The binder covers a stretch of β-sheet and the adjoining loops on a phosphodiesterase delta-like protein. This surface offers backbone groups for hydrogen bonding, along with a mix of aromatic, aliphatic and polar side chains.

Target sequence: MATTATRHQDSKLSEKAESILAGFKLNWMNLRDAETGKVLWQSTEDMADPKREHKAHVPKNLLKCRTVSREINFTSSVKIEKFRLEQRVYLKGTIIEEWYFDFGFVIPDSTNTWQNMIEAAPESQMFPPSVLSGNVVVETLFYDGDLLVSTSRVRLYYD

Starting minibinder, 75 residues: QKEKYPRRTIIEVTLPNGTEITLVLIADDKEERKKLLKKYIKYLEKAAEKNKGNPELVKILKMAIKNKEEFIKEL

In silico complex, binder last:
């Protein structure tokens, strides 16, 4: 059994994670063809909400981009000392990609645009849209350093 | 399954007082990444000087600087 001190420490870490999540707001997100700058997809949905699987309908031609630029705009009412994301891409329940994105220190009440240039993974280019659509789930793990704040899931449909 | 990282990261920050900072980070070349992180630190230092009249914001900016200085040591 865990000691009383360990339970109090775990409870404080859970409270920290809950405070970060409650103060975090995803304002908007987009995906661009990095070579042309053209916006291919955009959303103002709160896809960070862990309580349900989200759905994203992206254009098929996204799969033809060599490099995609992803912009995420967010605020946080609470400082985040080492904000980072781990993203796992599942095809029919099997992990095919694992991505790591580092933001770092989040200044409380700042508004932040986080742009990442993402080179298309060979694994996702092995399959046509008809195989991928409805079968790809992106799992996002939101961390402050080693503290897991939330896990969210988005199912992709290639239209 | 290999770990994948973005080729380039750009951060645009609007501070609570409306001051805007644009920073460029590159993730795939250690020496270039280190150089850009040092440039980021200098930009934060300038922002702290510009905002000397707001001690709480200066404190937060110094925490961000320390965070990036420690990250560089790990490269």
């Amino acid at each position: 059994m865990a000691t009383t001190a360990t339970r109090h420490q775990d409870s404080k870490l859970s409270e920290k994670a809950e405070s970060i999540l409650a103060g975090f707001k995803l304002n908007w997100m987009n995906l661009r063809d990095a070579e042309t700058g053209k916006v291919l997809w955009q959303s103002t949905e709160d896809m960070a909400d862990p309580k349900r699987e989200h759905k994203a309908h992206v254009p098929k031609n996204l799969l033809k981009c060599r490099t995609v630029s992803r912009e995420i705009n967010f605020t946080s009412s609470v400082k985040i000392e080492k904000f980072r994301l781990e993203q796992r891409v599942y095809l029919k329940g099997t992990i095919i990609e694992e991505w790591y994105f580092d933001f770092g220190f989040v200044i409380p009440d700042s508004t932040n645009t986080w742009q990442n240039m993402i080179e298309a993974a060979p694994e996702s280019q092995m399959f046509p849209p008809s195989v991928l659509s409805g079968n790809v789930v992106v799992e996002t793990l939101f961390y402050d350093g080693d503290l897991l704040v939330s896990t969210s899931r988005v199912r992709l449909y290639y239209d | 399954q290999k770990e994948k990282y973005p080729r380039r990261t750009i951060i645009e920050v609007t501070l609570p007082n409306g001051t805007e900072i644009t920073l460029v980070l590159i993730a795939d070349d250690k020496e270039e990444r280190k150089k850009l992180l040092k440039k980021y630190i200098k930009y934060l230092e300038k922002a702290a000087e510009k905002n000397k009249g707001n001690p709480e914001l200066v404190k937060i900016l110094k925490m961000a600087i320390k965070n990036k200085e420690e990250f560089i040591k790990e490269l």

All structures and binding outcomes here are computational estimates, and none has been measured. Each round makes two mutations in the reference, the best binder so far, and they carry forward only if predicted binding improves.

## Round 1

Binder Y5 rests against target Y100, and binder T14 shares a backbone hydrogen bond with target T111. Does Y5M/T14S improve or worsen binding?

Result: Neither; the prediction is neutral. M5 only grazes target W99 and Y100, while S14 keeps the backbone bond, which apparently does not need threonine's methyl group.

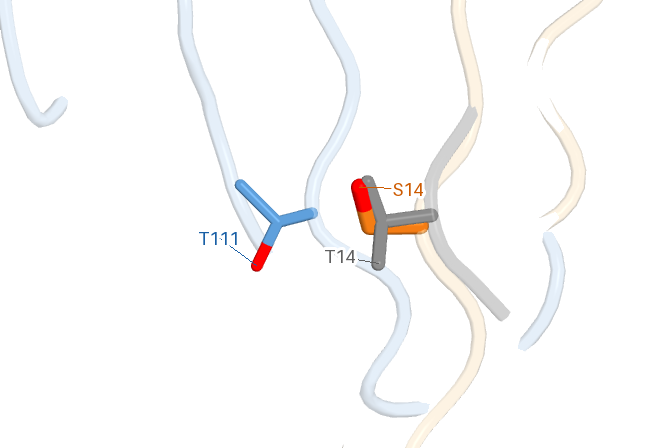
T14S beside target T111, with the old side chain in gray, the new one in orange and the target in blue. In every panel, a dashed line is a polar contact in that particular model; a bond that most other predictions lack is treated as absent in the text.

## Round 2

Binder E3 lies against target Y100, while V13, on the binder's first strand, brushes target S110, T111 and N112. Does E3A/V13G hurt or help?

Result: Neither, as modelled. A3 still meets target Y100, and G13 stays in light contact, suggesting that neither original side chain contributes much.

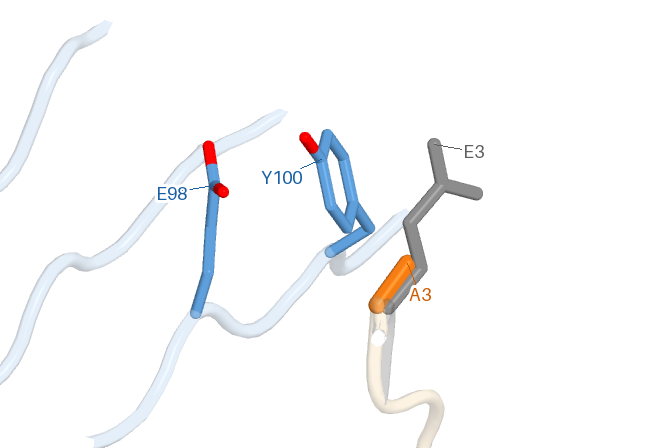
E3A with target E98 and Y100.

## Round 3

Binder R8 touches target M117 and bonds to its backbone; A64, on the binder's second helix, sits against target F105. If only better binders make the budget, does R8H/A64G qualify?

Result: It doesn't; predicted binding goes down. H8 keeps both interactions, but G64 hardly reaches target F105. Glycine may cost packing and helix stability, though neither mutation is tested alone.

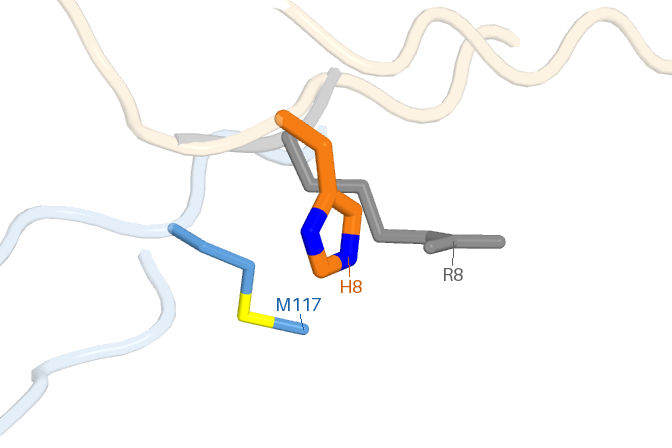
R8H next to target M117.

## Round 4

Binder R33 has no lasting target contact, and binder A64 meets target F105. What is the call on R33W/A64F: keep, cut or indifferent?

Result: Cut; computed binding worsens. W33 stays off the interface. F64 contacts target F105, but binder I60 no longer does, so the larger ring may crowd this patch.

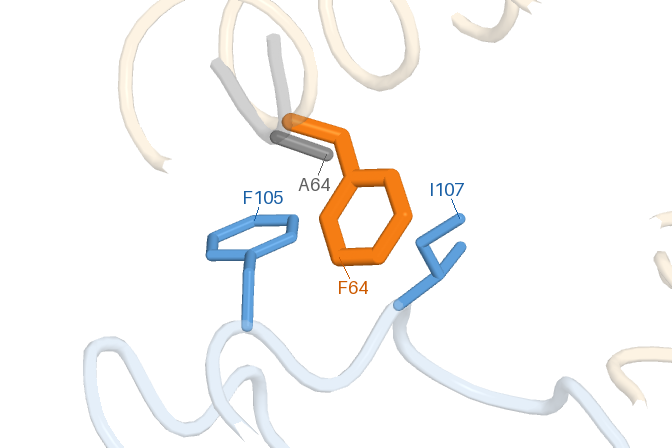
A64F with target F105 and I107.

## Round 5

Binder K4 and R7 form salt bridges with target E123 and E119, respectively, alongside backbone bonds. Briefly: K4H/R7Y and binding?

Result: No predicted effect. The backbone bonds survive, H4 hydrogen-bonds to target E123, and Y7 lies across target T67, M117, I118 and E119. These contacts may offset the lost salt bridges.

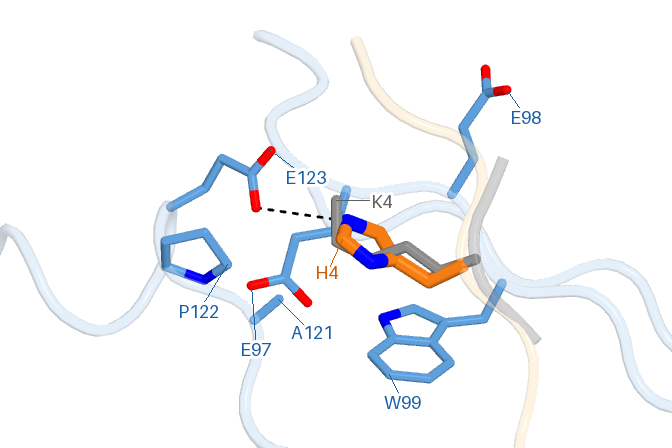
K4H among target E97, E98, W99, A121, P122 and E123.

## Round 6

Binder I10 touches target Q115 and pairs with its backbone, while binder I60 nestles against target F105, I107 and P108. Does I10T/I60Y improve or worsen binding?

Result: It improves predicted binding greatly, and this variant becomes the reference. T10 adds a hydrogen bond to target Q115. Y60 keeps the hydrophobic contacts and reaches target K79, and binder N67 now meets target G104. Tyrosine's broad ring plausibly covers this loop better, but the gain belongs to the pair.

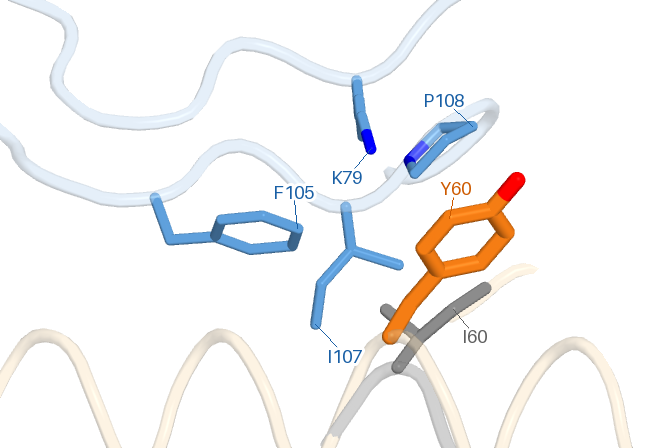
I60Y with target K79, F105, I107 and P108.

## Round 7

Binder Q1 makes no persistent target contact, and binder Y5 leans on target Y100. Does Q1F/Y5L hurt or help?

Result: Neither, by prediction. F1 and L5 both lack a stable partner, and binder K4 leaves target A121. The ring at position 5 seems dispensable.

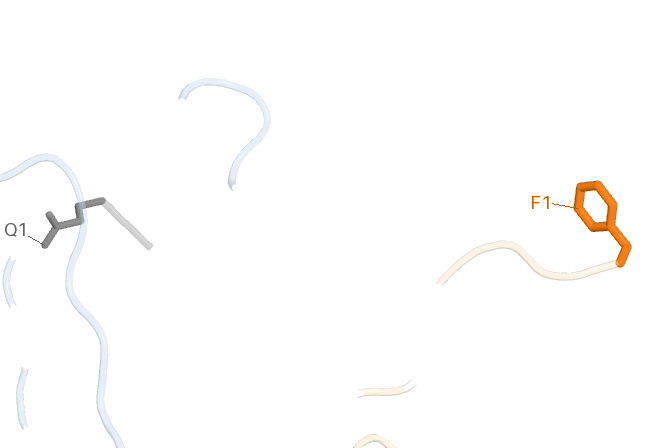
Q1F, with the old binder overlaid on the new pose and no target residue close enough to draw.

## Round 8

Binder T10 hydrogen-bonds to target Q115, while T19, on the binder's second strand, is off the interface. Does T10I/T19E qualify as an improvement?

Result: It qualifies; predicted binding goes up, and both mutations enter the reference. I10 again rests on target Q115 and keeps the backbone bond, so threonine's extra bond appears unnecessary. E19 finds no partner, and the contacts do not explain the gain.

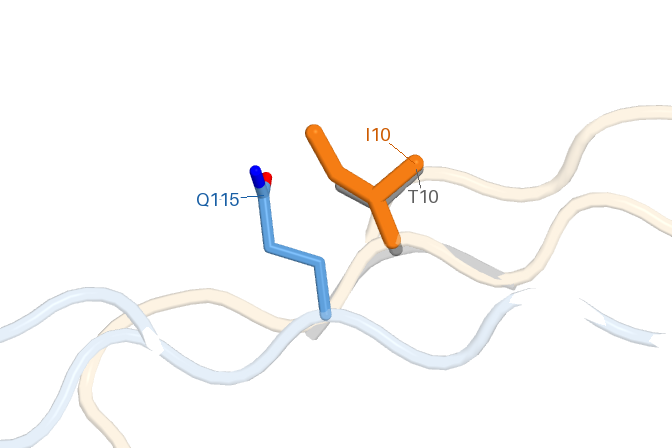
T10I beside target Q115.

## Round 9

Binder Y5 and I10 lie against target Y100 and Q115, respectively. Y5F/I10V: keep, cut or indifferent?

Result: Indifferent; modelled binding is flat. These conservative replacements keep their partners, which probably explains the tolerance. Nearby, binder K2 gains a backbone bond to target E98 as binder R7 loses one to target M117.

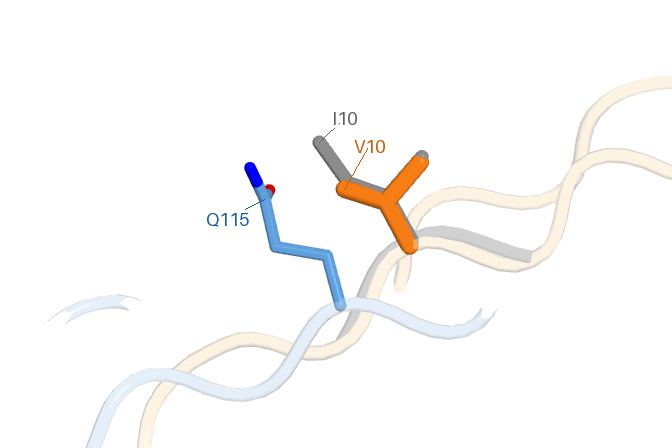
I10V beside target Q115.

## Round 10

T9, on the binder's first strand, hydrogen-bonds to target N116; Y43, on its first helix, has no regular target contact. Briefly: T9Q/Y43K and binding?

Result: Predicted binding improves, making this the reference. Q9 bonds instead to target W114 and the backbone of target D102. Binder P6 and I26 gain contact with target W99 and M117, respectively, while binder R7 loses contacts. Glutamine's longer reach may let it bridge two target strands, although K43 could also contribute.

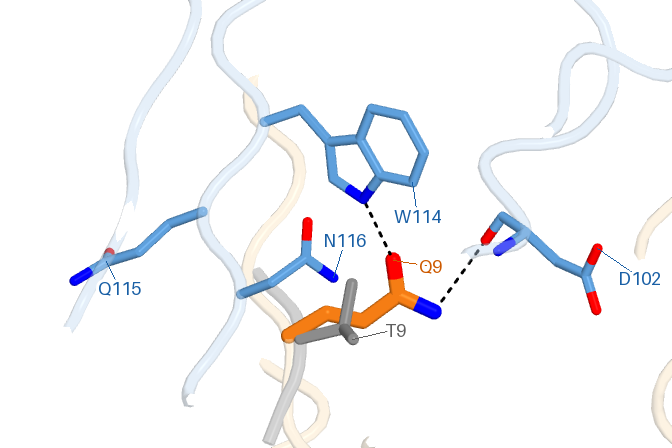
T9Q with target D102, W114, Q115 and N116.

## Round 11

Binder E3 touches target Y100 near the like-charged target E98, and binder L57 skims target I107. Does E3D/L57P improve or worsen binding?

Result: Neither; it looks neutral in the model. D3 only brushes target W99, and binder positions 57 and 61 lose touch with target I107. These contacts appear peripheral.

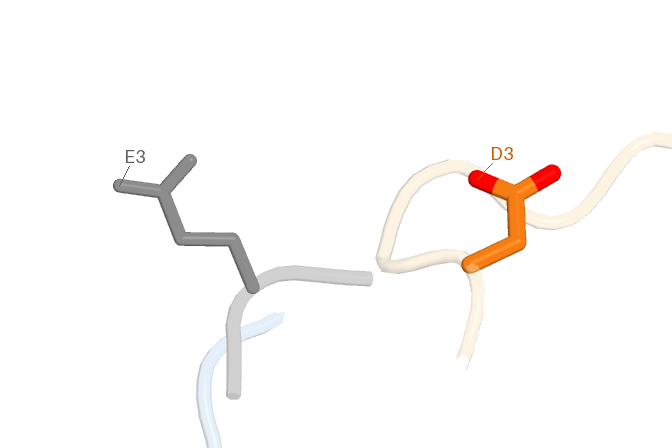
E3D, with the old binder overlaid on the new pose and no target residue near enough to show.

## Round 12

Binder E12 pairs with the backbone of target T113, and binder L15 grazes target I107 and S110. Does E12D/L15Y hurt or help?

Result: It hurts predicted binding badly. D12 keeps the backbone bond and Y15 presses on target I107, while binder I26 loses target M117. The contacts hardly explain so large a drop; aspartate's poor fit to β-strands or tyrosine's bulk might.

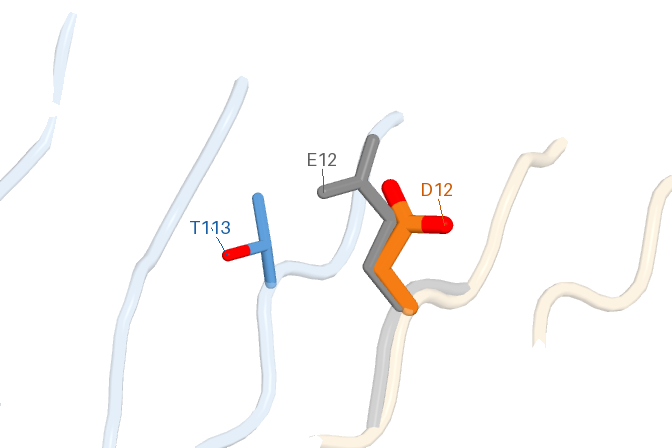
E12D beside target T113.

## Round 13

Binder K2 and K68 hydrogen-bond to the backbones of target E98 and F103, respectively. Does K2S/K68R earn a place in a budget reserved for improvements?

Result: It doesn't; computed binding is flat. S2 trades its bond for contact with target A121. R68 retains its bond, probably because arginine is also a long hydrogen-bond donor.

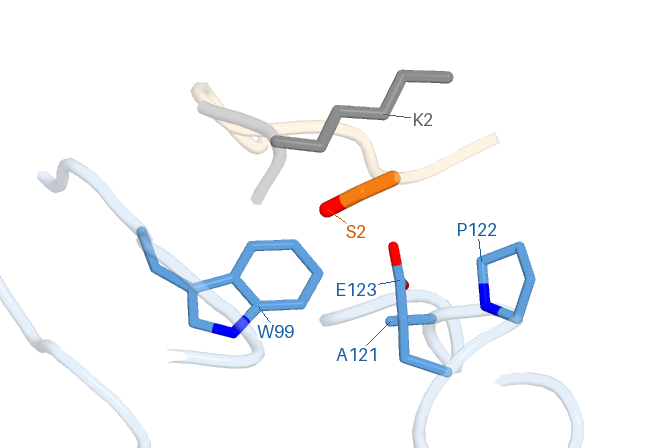
K2S with target W99, A121, P122 and E123, the old binder overlaid on the new pose.

## Round 14

Binder Q9 bridges target D102 and W114, and binder Y60 covers target K79, F105, I107 and P108. Q9D/Y60V: keep, cut or indifferent?

Result: Cut; predicted binding worsens sharply. D9 bonds to target N116 instead, and V60 reaches only target I107 and P108. Both side chains seem too short for the former contacts, though their shares of the loss cannot be separated.

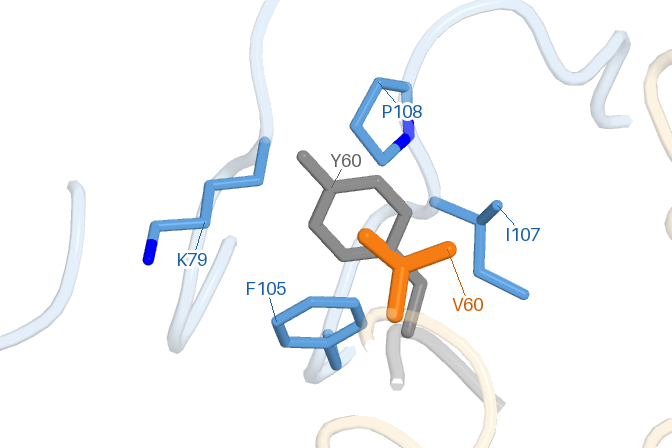
Y60V with target K79, F105, I107 and P108.

## Round 15

Binder I10 rests on target Q115, and binder V13 lightly touches target S110, T111 and N112. Briefly: I10V/V13K and binding?

Result: No effect is predicted. V10 preserves the contacts and K13 hydrogen-bonds to target N112, but binder I11 loses target W114, perhaps cancelling any benefit.

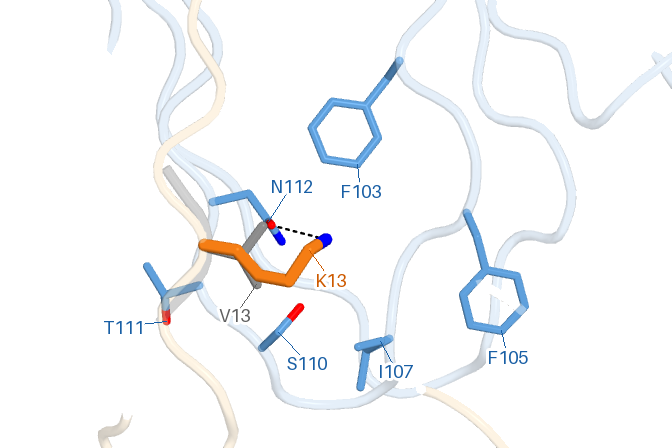
V13K among target F103, F105, I107, S110, T111 and N112.

## Round 16

Binder K4 lies along target W99 and bonds to the backbones of target E98 and Y100; binder V13 skims target S110 through N112. Does K4M/V13S improve or worsen binding?

Result: Neither, as computed. S13 bonds to target N112, and M4 keeps lysine's contacts, suggesting that they need no positive charge.

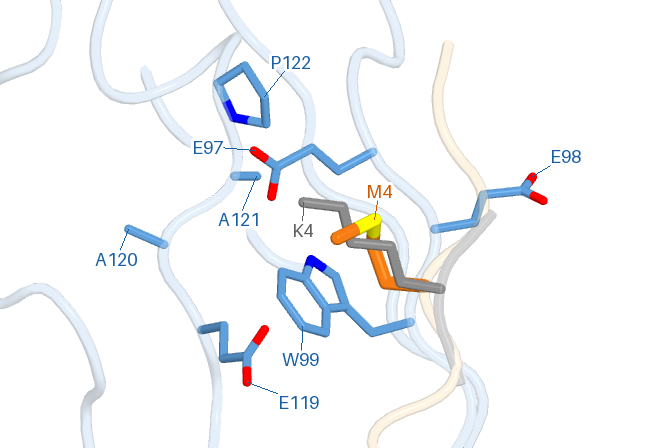
K4M among target E97, E98, W99, E119, A120, A121 and P122.

## Round 17

Binder V13 sits loosely by target S110 through N112, and binder M63 contacts target F105. Does V13L/M63I hurt or help?

Result: Neither, in the prediction. L13 remains loose and I63 holds target F105, although binder Y60 loses target K79 and binder A64 loses target F105. The patch seems to tolerate modest repacking.

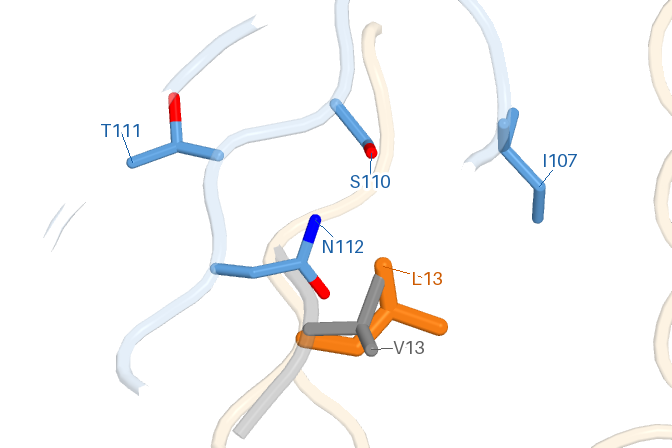
V13L with target I107, S110, T111 and N112.

## Round 18

Binder K4 engages target E98, W99 and Y100, while binder V13 just reaches target S110 through N112. Does K4F/V13H qualify as a better binder?

Result: It doesn't; expected binding is flat. F4 keeps the backbone bonds and meets target E97, W99 and A121. H13 touches target F103 and bonds to target N112. These added contacts apparently count for little.

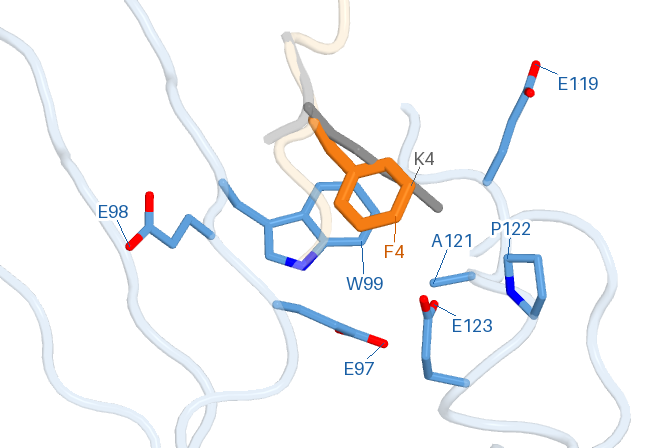
K4F among target E97, E98, W99, E119, A121, P122 and E123.

## Round 19

Binder Q1 has no settled partner, and binder V13 grazes target S110 through N112. Q1I/V13T: keep, cut or indifferent?

Result: Indifferent; predicted binding is flat. I1 reaches target I95, and T13 touches and hydrogen-bonds to target N112. Such a bond may merely replace one with water.

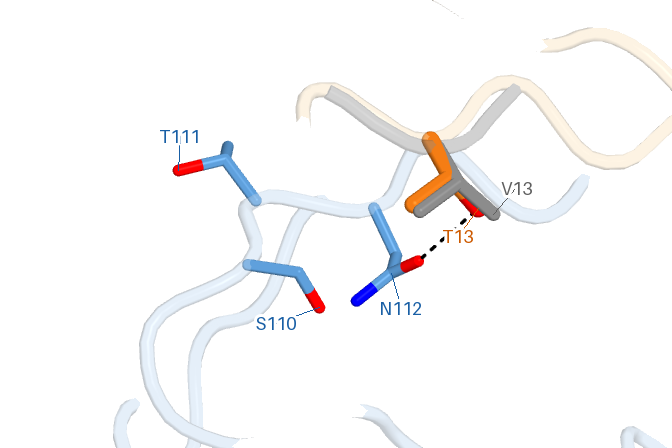
V13T with target S110, T111 and N112.

## What the target wants

The best design comes from round 10. It carries T9Q/T19E/Y43K/I60Y and is predicted to bind far better than the start, with a confidently modelled interface.

Final sequence: QKEKYPRRQIIEVTLPNGEEITLVLIADDKEERKKLLKKYIKKLEKAAEKNKGNPELVKYLKMAIKNKEEFIKEL

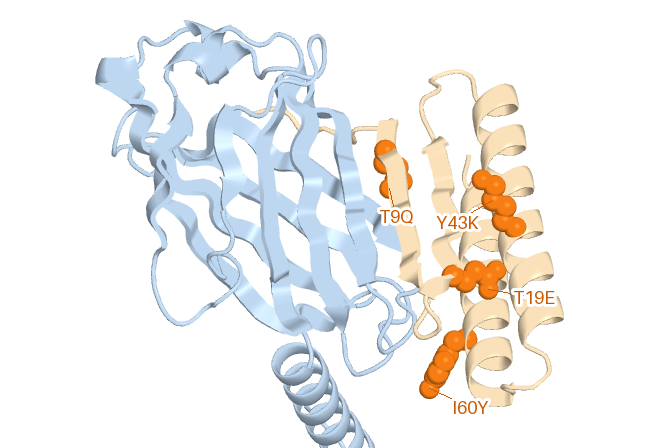
The final complex, with the target pale blue, the binder pale orange and side chains that differ from the start as orange spheres.

The predictions favor a binder strand whose positions 8, 10, 12 and 14 pair with the backbones of target M117, Q115, T113 and T111, plus a helix covering target F105, I107 and P108. Although mutations come in pairs, the results point to a large aromatic such as tyrosine at binder position 60, a long, neutral hydrogen-bonding side chain such as glutamine at 9, alanine at 64, and isoleucine or valine at 10. Binder positions 1 to 5 and 13 accept varied side chains without predicted gain, and any role for binder E19 or K43 is unexplained.

The combinations to avoid, on these predictions, are shorter side chains at 9 and 60 (Q9D/Y60V), the strand pair E12D/L15Y and, less severely, the pairs that shrink or enlarge position 64 (R8H/A64G and R33W/A64F).